Substitutions in a minibinder against a putative archaeal pterin-4-alpha-carbinolamine dehydratase

The target was a putative pterin-4-alpha-carbinolamine dehydratase from Archaea.

Target sequence: MENASVAEAVRRLASGKCVTCNDAKPFTVAEASERLKDLPGWVLQSGSIQKEFRFKSYLAGLDFADSLGKIAELENHHPDLFIGWRRVKVVLSTHAIRGLSQNDFVMAAKSELEYSKYEDSMRR

Starting binder sequence: GYNPNKDIIYLYVRPWEGSELSDEERKQLVKDAKEGIDNLIKKGWKVVEYLDLGDNEFEVIFLR

In silico complex, binder last:
């Protein structure tokens, strides 16, 4: 999409739905790397994608994690969430196929949209 | 265990990680983490594993 920005690409990806993918072929490293171009700060690691998000306070990070839990419930596809001092690491993979599916990238984009609410609040 | 069809939070408390933390911030991290566990439980998360790893390091696995 020649007019798409990274922010627009994230919004478009986040509008997707997670679907059952138990029989899907996991993405190759090349396919995953190409998709990561639309997700700044996310890195590929050992069959997963992950990003560490930073917060103004520890409790803001916990609130973000809870919000992602609600999104994951709606999509029936969940991240592993690792919570530290004013940081939440989001790790996504599709365990049924032992690798990455489109669902992981959809959930990463939804995580980015949710995080934008915290960035905006912290700037005000 | 892990179940790929459930929402999971791994809360890891590692006070010595992150060279930017002061000793007071490390103590506060442990306090905030314990408060956070209570808050997640109140929001409907269930603790399915608690591991005391010593030295104020511990991990909690929540499922929703």
């Amino acid at each position: 999409m020649e007019n798409a920005s990274v922010a627009e690409a994230v919004r478009r990806l986040a509008s997707g739905k997670c679907v059952t993918c138990n029989d899907a072929k996991p993405f190759t490293v090349a396919e995953a790397s190409e998709r990561l171009k639309d997700l700044p700060g996310w890195v590929l690691q050992s069959g997963s994608i992950q990003k560490e998000f930073r917060f103004k306070s520890y409790l803001a990070g916990l609130d973000f994690a809870d919000s992602l839990g609600k999104i994951a419930e709606l999509e029936n596809h969940h991240p592993d969430l690792f919570i530290g001092w004013r940081r939440v690491k989001v790790v996504l993979s599709t365990h049924a196929i032992r690798g990455l599916s489109q669902n992981d990238f959809v959930m990463a984009a939804k995580s980015e949209l949710e995080y934008s609410k915290y960035e905006d609040s912290m700037r005000r | 265990g892990y179940n790929p069809n459930k929402d999971i939070i791994y809360l890891y408390v590692r006070p010595w990680e992150g060279s930017e933390l002061s000793d007071e911030e490390r103590k506060q991290l442990v306090k905030d983490a314990k408060e956070g566990i209570d808050n997640l439980i109140k929001k409907g998360w269930k603790v399915v594993e608690y591991l005391d790893l010593g030295d104020n390091e511990f991990e909690v696995i929540f499922l929703r």

All structures and changes in binding were computed predictions, not measurements.

Variant 1. L11V, in the binder's first strand, was inferior by the score to the starting design, which remained the baseline. L11 had rested against target Y58 and I83. Valine is shorter and may have been unable to reach this hydrophobic surface, but the variant could not be placed reliably on the target, so its contacts were unknown.

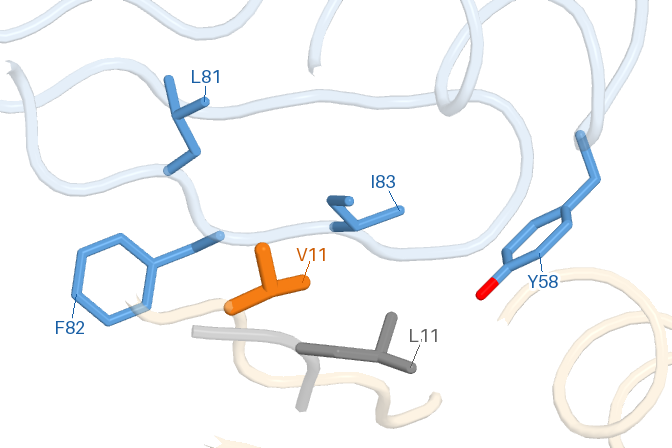
L11V laid onto the earlier design's pose, with the old side chain gray, the new one orange, and target Y58, L81, F82 and I83 blue. Throughout, dashed lines are the polar contacts of just the one model drawn; the text follows the consensus of the predictions, so the two can differ.

Variant 2. D7T, also in the first strand, was far superior by the score and became the baseline. Aspartate had only leaned on target H78. Threonine hydrogen-bonded to H78 through both backbone and side chain, and fitted against target G69, P79 and L81. A small, uncharged residue offering both a hydroxyl and a methyl group probably suited this partly nonpolar site better than a carboxylate. Binder G1 and Y2 also gained backbone hydrogen bonds to the target, while binder K43 and R64 lost salt bridges to target D63 and D66, respectively.

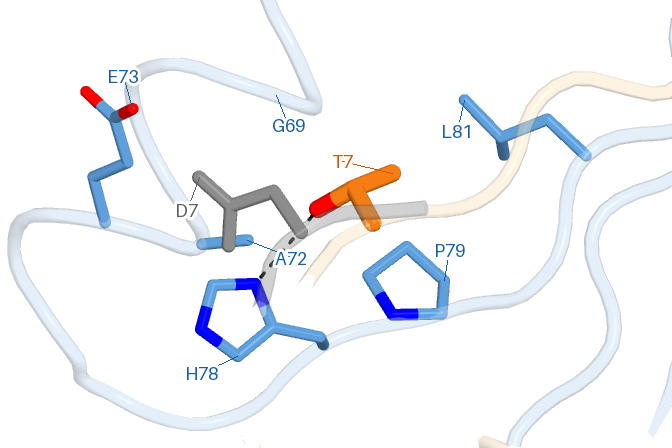
D7T with target G69, H78, P79 and L81.

Variant 3. N39I, in the binder's first helix, scored level with the baseline and was not kept. Asparagine had made no lasting contact, whereas isoleucine reached target L62. However, binder L11 lost target Y58 and L62, and binder I9 lost target A65, so the new packing may merely have offset the old.

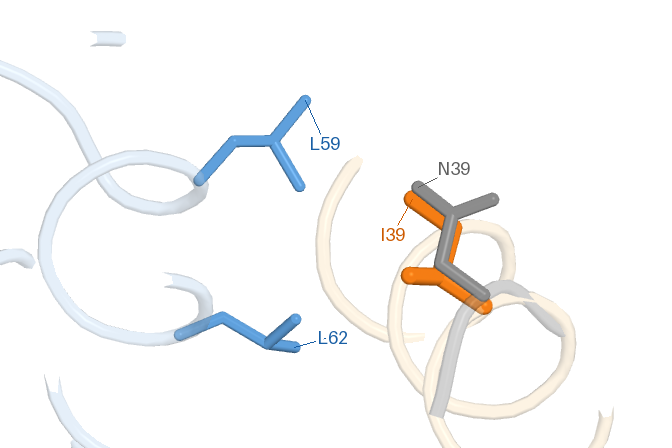
N39I with target L59 and L62.

Variant 4. By the score, T7L in the first strand was far inferior, and T7 stayed. Leucine still lay against target G69, H78 and P79, but the hydrogen bonds to H78 and the contact with target L81 were gone. New contacts from binder W16 to target E52 and F82 did not compensate. The site apparently called for threonine's hydroxyl or compact shape, beyond simple removal of the original charge.

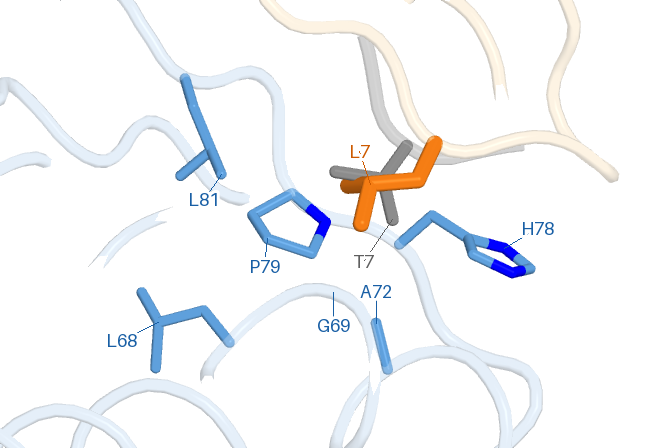
T7L with target G69, H78, P79 and L81.

Variant 5. The first-strand substitution I8Y left the score about unchanged and was set aside. Both residues formed a backbone-to-backbone hydrogen bond with target L81, a pairing that needs no particular side chain. Binder G1 lost its bonds to target H78 and S93, while binder Y2 exchanged its backbone bond to target D80 for other contacts with D80 and H95.

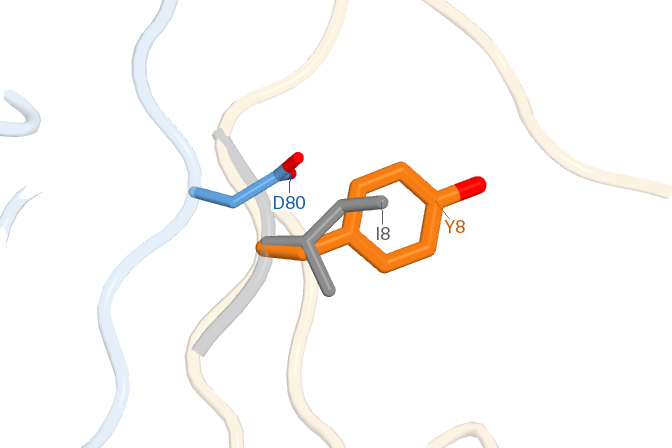
I8Y with target D80.

Variant 6. I9L, at the next strand position, was comparable to the baseline by the score and was not adopted. Isoleucine had touched target A65, L81 and I83, and leucine kept the latter two. That hydrophobic packing seemed sufficient, even though binder T7, L11 and L40 lost contact with target G69, I83 and L62, respectively.

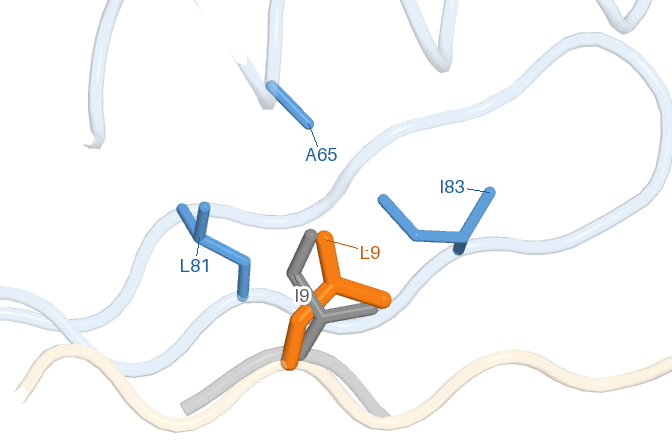
I9L with target A65, L81 and I83.

Variant 7. With A33V in the first helix, the design was inferior by the score, so alanine was retained. Either residue contacted target Y58. The losses lay elsewhere: binder Y12 parted from target F82, binder W16 from target R87, and binder L40 from target L62. The bulkier, beta-branched valine, which is also less suited to a helix, may have nudged the binder out of position.

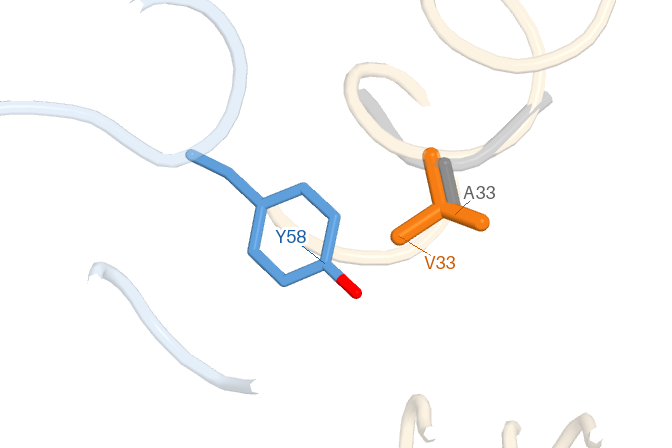
A33V with target Y58.

Variant 8. I8L made no appreciable difference to the score, and the baseline stood. Leucine preserved the first strand's backbone hydrogen bond to target L81, as tyrosine had. Together these variants suggested that binder position 8 contributed mainly through its main chain.

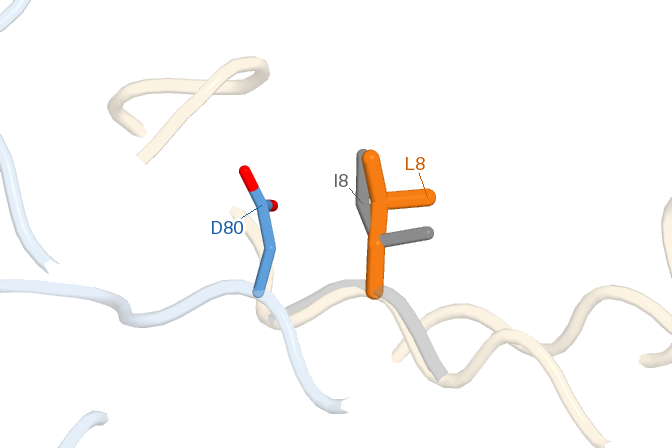
I8L with target D80.

Variant 9. K6V, in the loop before the first strand, scored on a par with the baseline and was not carried forward. Lysine and valine alike only grazed target H78 and P79, which probably explained why removing the positive charge mattered so little.

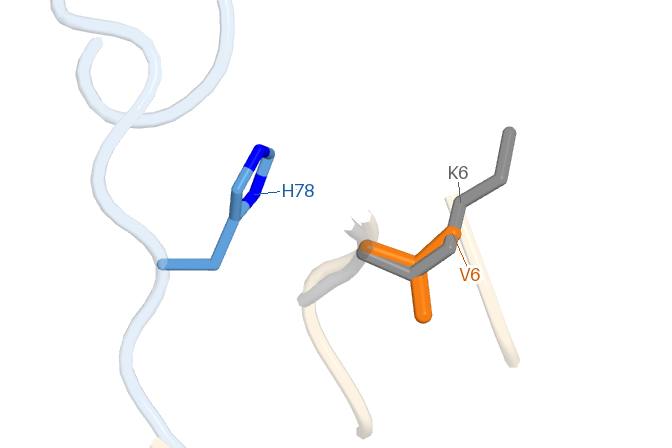
K6V with target H78.

Variant 10. W45L, in the loop after the first helix, proved far inferior by the score and was dropped. Tryptophan had hydrogen-bonded to target D66 and lain against D66 and G69 on a target helix. Leucine, with neither a side-chain donor nor a broad ring to cover the surface at a glycine, scarcely reached D66. Binder R64 gained a salt bridge to D66 but also came near the like-charged target K70. Binder I9, L11 and L40 lost some packing, though the same losses had been tolerated with I9L, pointing to the missing indole as the likelier cause.

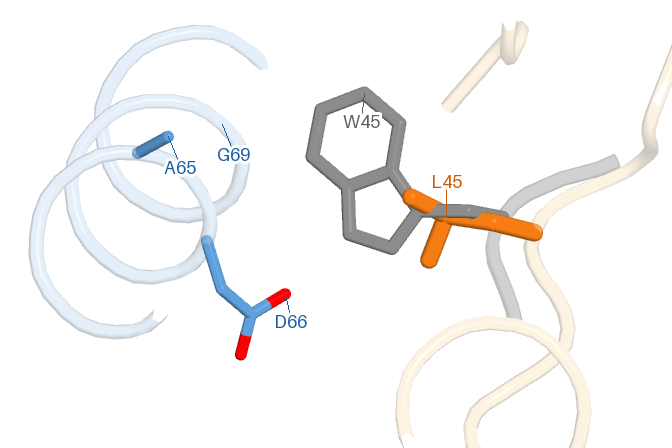
W45L with target A65, D66 and G69.

Variant 11. The score was essentially the same with P4T, in the binder's N-terminal loop, and proline stayed. Threonine maintained proline's contact with target H95. The backbone bonds from binder G1 and Y2 to target H78, S93 and D80 disappeared, while binder Y10 and Y12 gained packing. Those terminal bonds, which had arrived with D7T, were therefore probably not its main benefit.

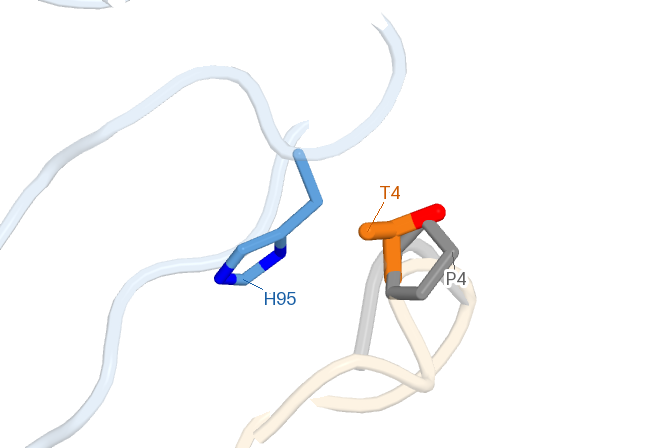
P4T with target H95.

Variant 12. The loop substitution W45Y was inferior to the baseline by the score and was not kept. Tyrosine preserved both the hydrogen bond and the packing with target D66 but lost target G69, which binder R64 now touched. Binder I9, L11 and L40 shed the same contacts as with W45L. The smaller penalty here suggested that an aromatic hydrogen-bond donor did part of tryptophan's job, while the larger indole covered the target helix more fully.

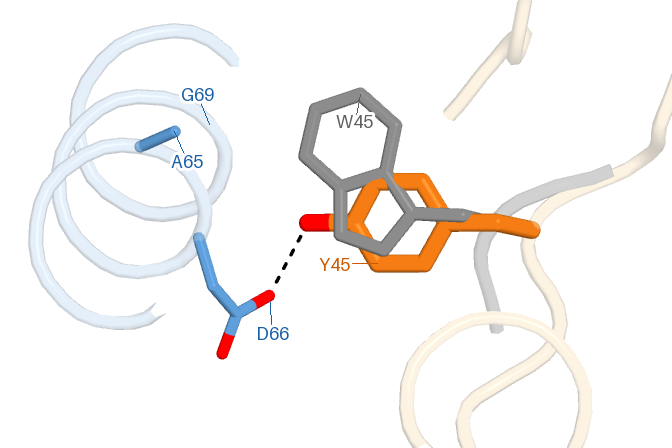
W45Y with target A65, D66 and G69.

Variant 13. S19E, in the loop between the first strand and helix, was superior by the score and joined D7T in the baseline. Serine had had no persistent partner on the target. Glutamate lay against target W85 and formed a salt bridge with target R87, plausibly because it had both the length to run along the ring and the charge to pair with arginine. Binder Y12 also gained packing with target I83, and binder W16 with target F82 and I83, which may have contributed.

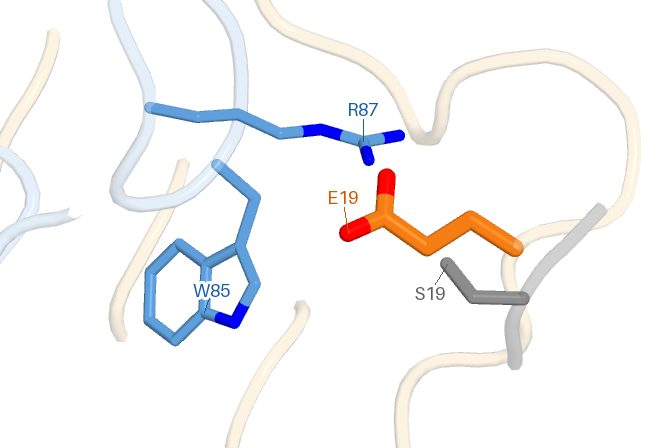
S19E with target W85 and R87.

Variant 14. I9V, in the first strand, roughly matched the new baseline by the score and was not adopted. Like leucine earlier, valine gave up target A65 and kept target L81 and I83. The position appeared to accept several aliphatic shapes that could reach the target strand.

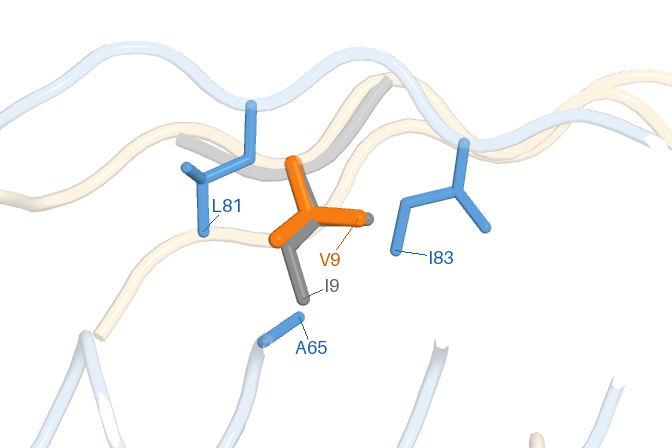
I9V with target A65, L81 and I83.

Variant 15. P4S, in the N-terminal loop, was neither superior nor inferior by the score, and the baseline was unchanged. Proline had rested on target H95, whereas serine only brushed target H78 and H95. Packing at this position thus seemed to add little to predicted binding.

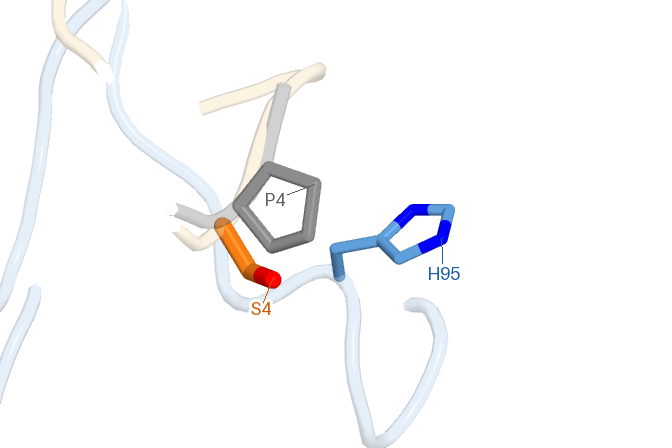
P4S with target H95.

Variant 16. In the first helix, E35L gave an equivalent score and was set aside. Glutamate had packed against target L59, but leucine made only glancing contact with it. A hydrophobic residue beside a hydrophobic patch brought no benefit, perhaps because its shape did not let it settle there.

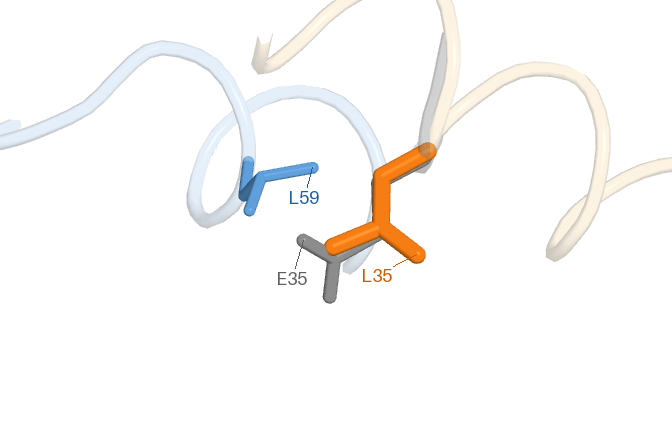
E35L with target L59.

Variant 17. W16F, in the loop after the first strand, scored about even with the baseline, and tryptophan was retained. It had spanned target F82, I83, G84 and R87, while phenylalanine reached only G84 and R87. A smaller aromatic ring apparently sufficed, hinting that the benefit of S19E came more from glutamate itself than from the added W16 contacts.

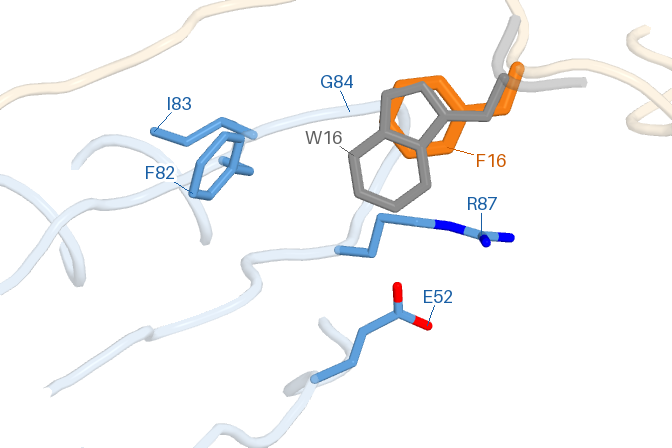
W16F with target F82, I83, G84 and R87.

The best design overall was variant 13, carrying D7T and S19E. It was far superior to the start by the score, and its interface was predicted with confidence.

Final binder sequence: GYNPNKTIIYLYVRPWEGEELSDEERKQLVKDAKEGIDNLIKKGWKVVEYLDLGDNEFEVIFLR

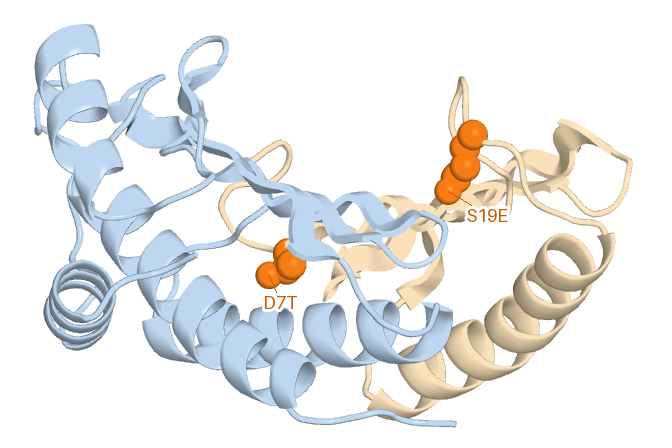
The final complex, with the target pale blue, the binder pale orange, and the side chains changed by D7T and S19E as orange spheres.

The predictions favored a binder strand paired through the backbone of positions 8, 10 and 12 with target L81 and I83. Along that strand they preferred threonine at position 7, hydrogen-bonded to target H78, and leucine at position 11, against target Y58, L62 and I83. Isoleucine, leucine or valine served at position 9. Beyond the strand, they favored tryptophan at binder position 45, over target D66 and G69, glutamate at position 19, beside target W85 and R87, and the small alanine at position 33.

The choices to avoid, by the same predictions, were above all aspartate or leucine at binder position 7 and leucine at 45, followed by tyrosine at 45 and valine at 11 or 33. Binder positions 4, 6, 8, 16, 35 and 39 tolerated the substitutions tried without benefiting from them. Added hydrophobicity alone did not improve modelled binding: the gains came from side chains that combined packing with a hydrogen bond or salt bridge.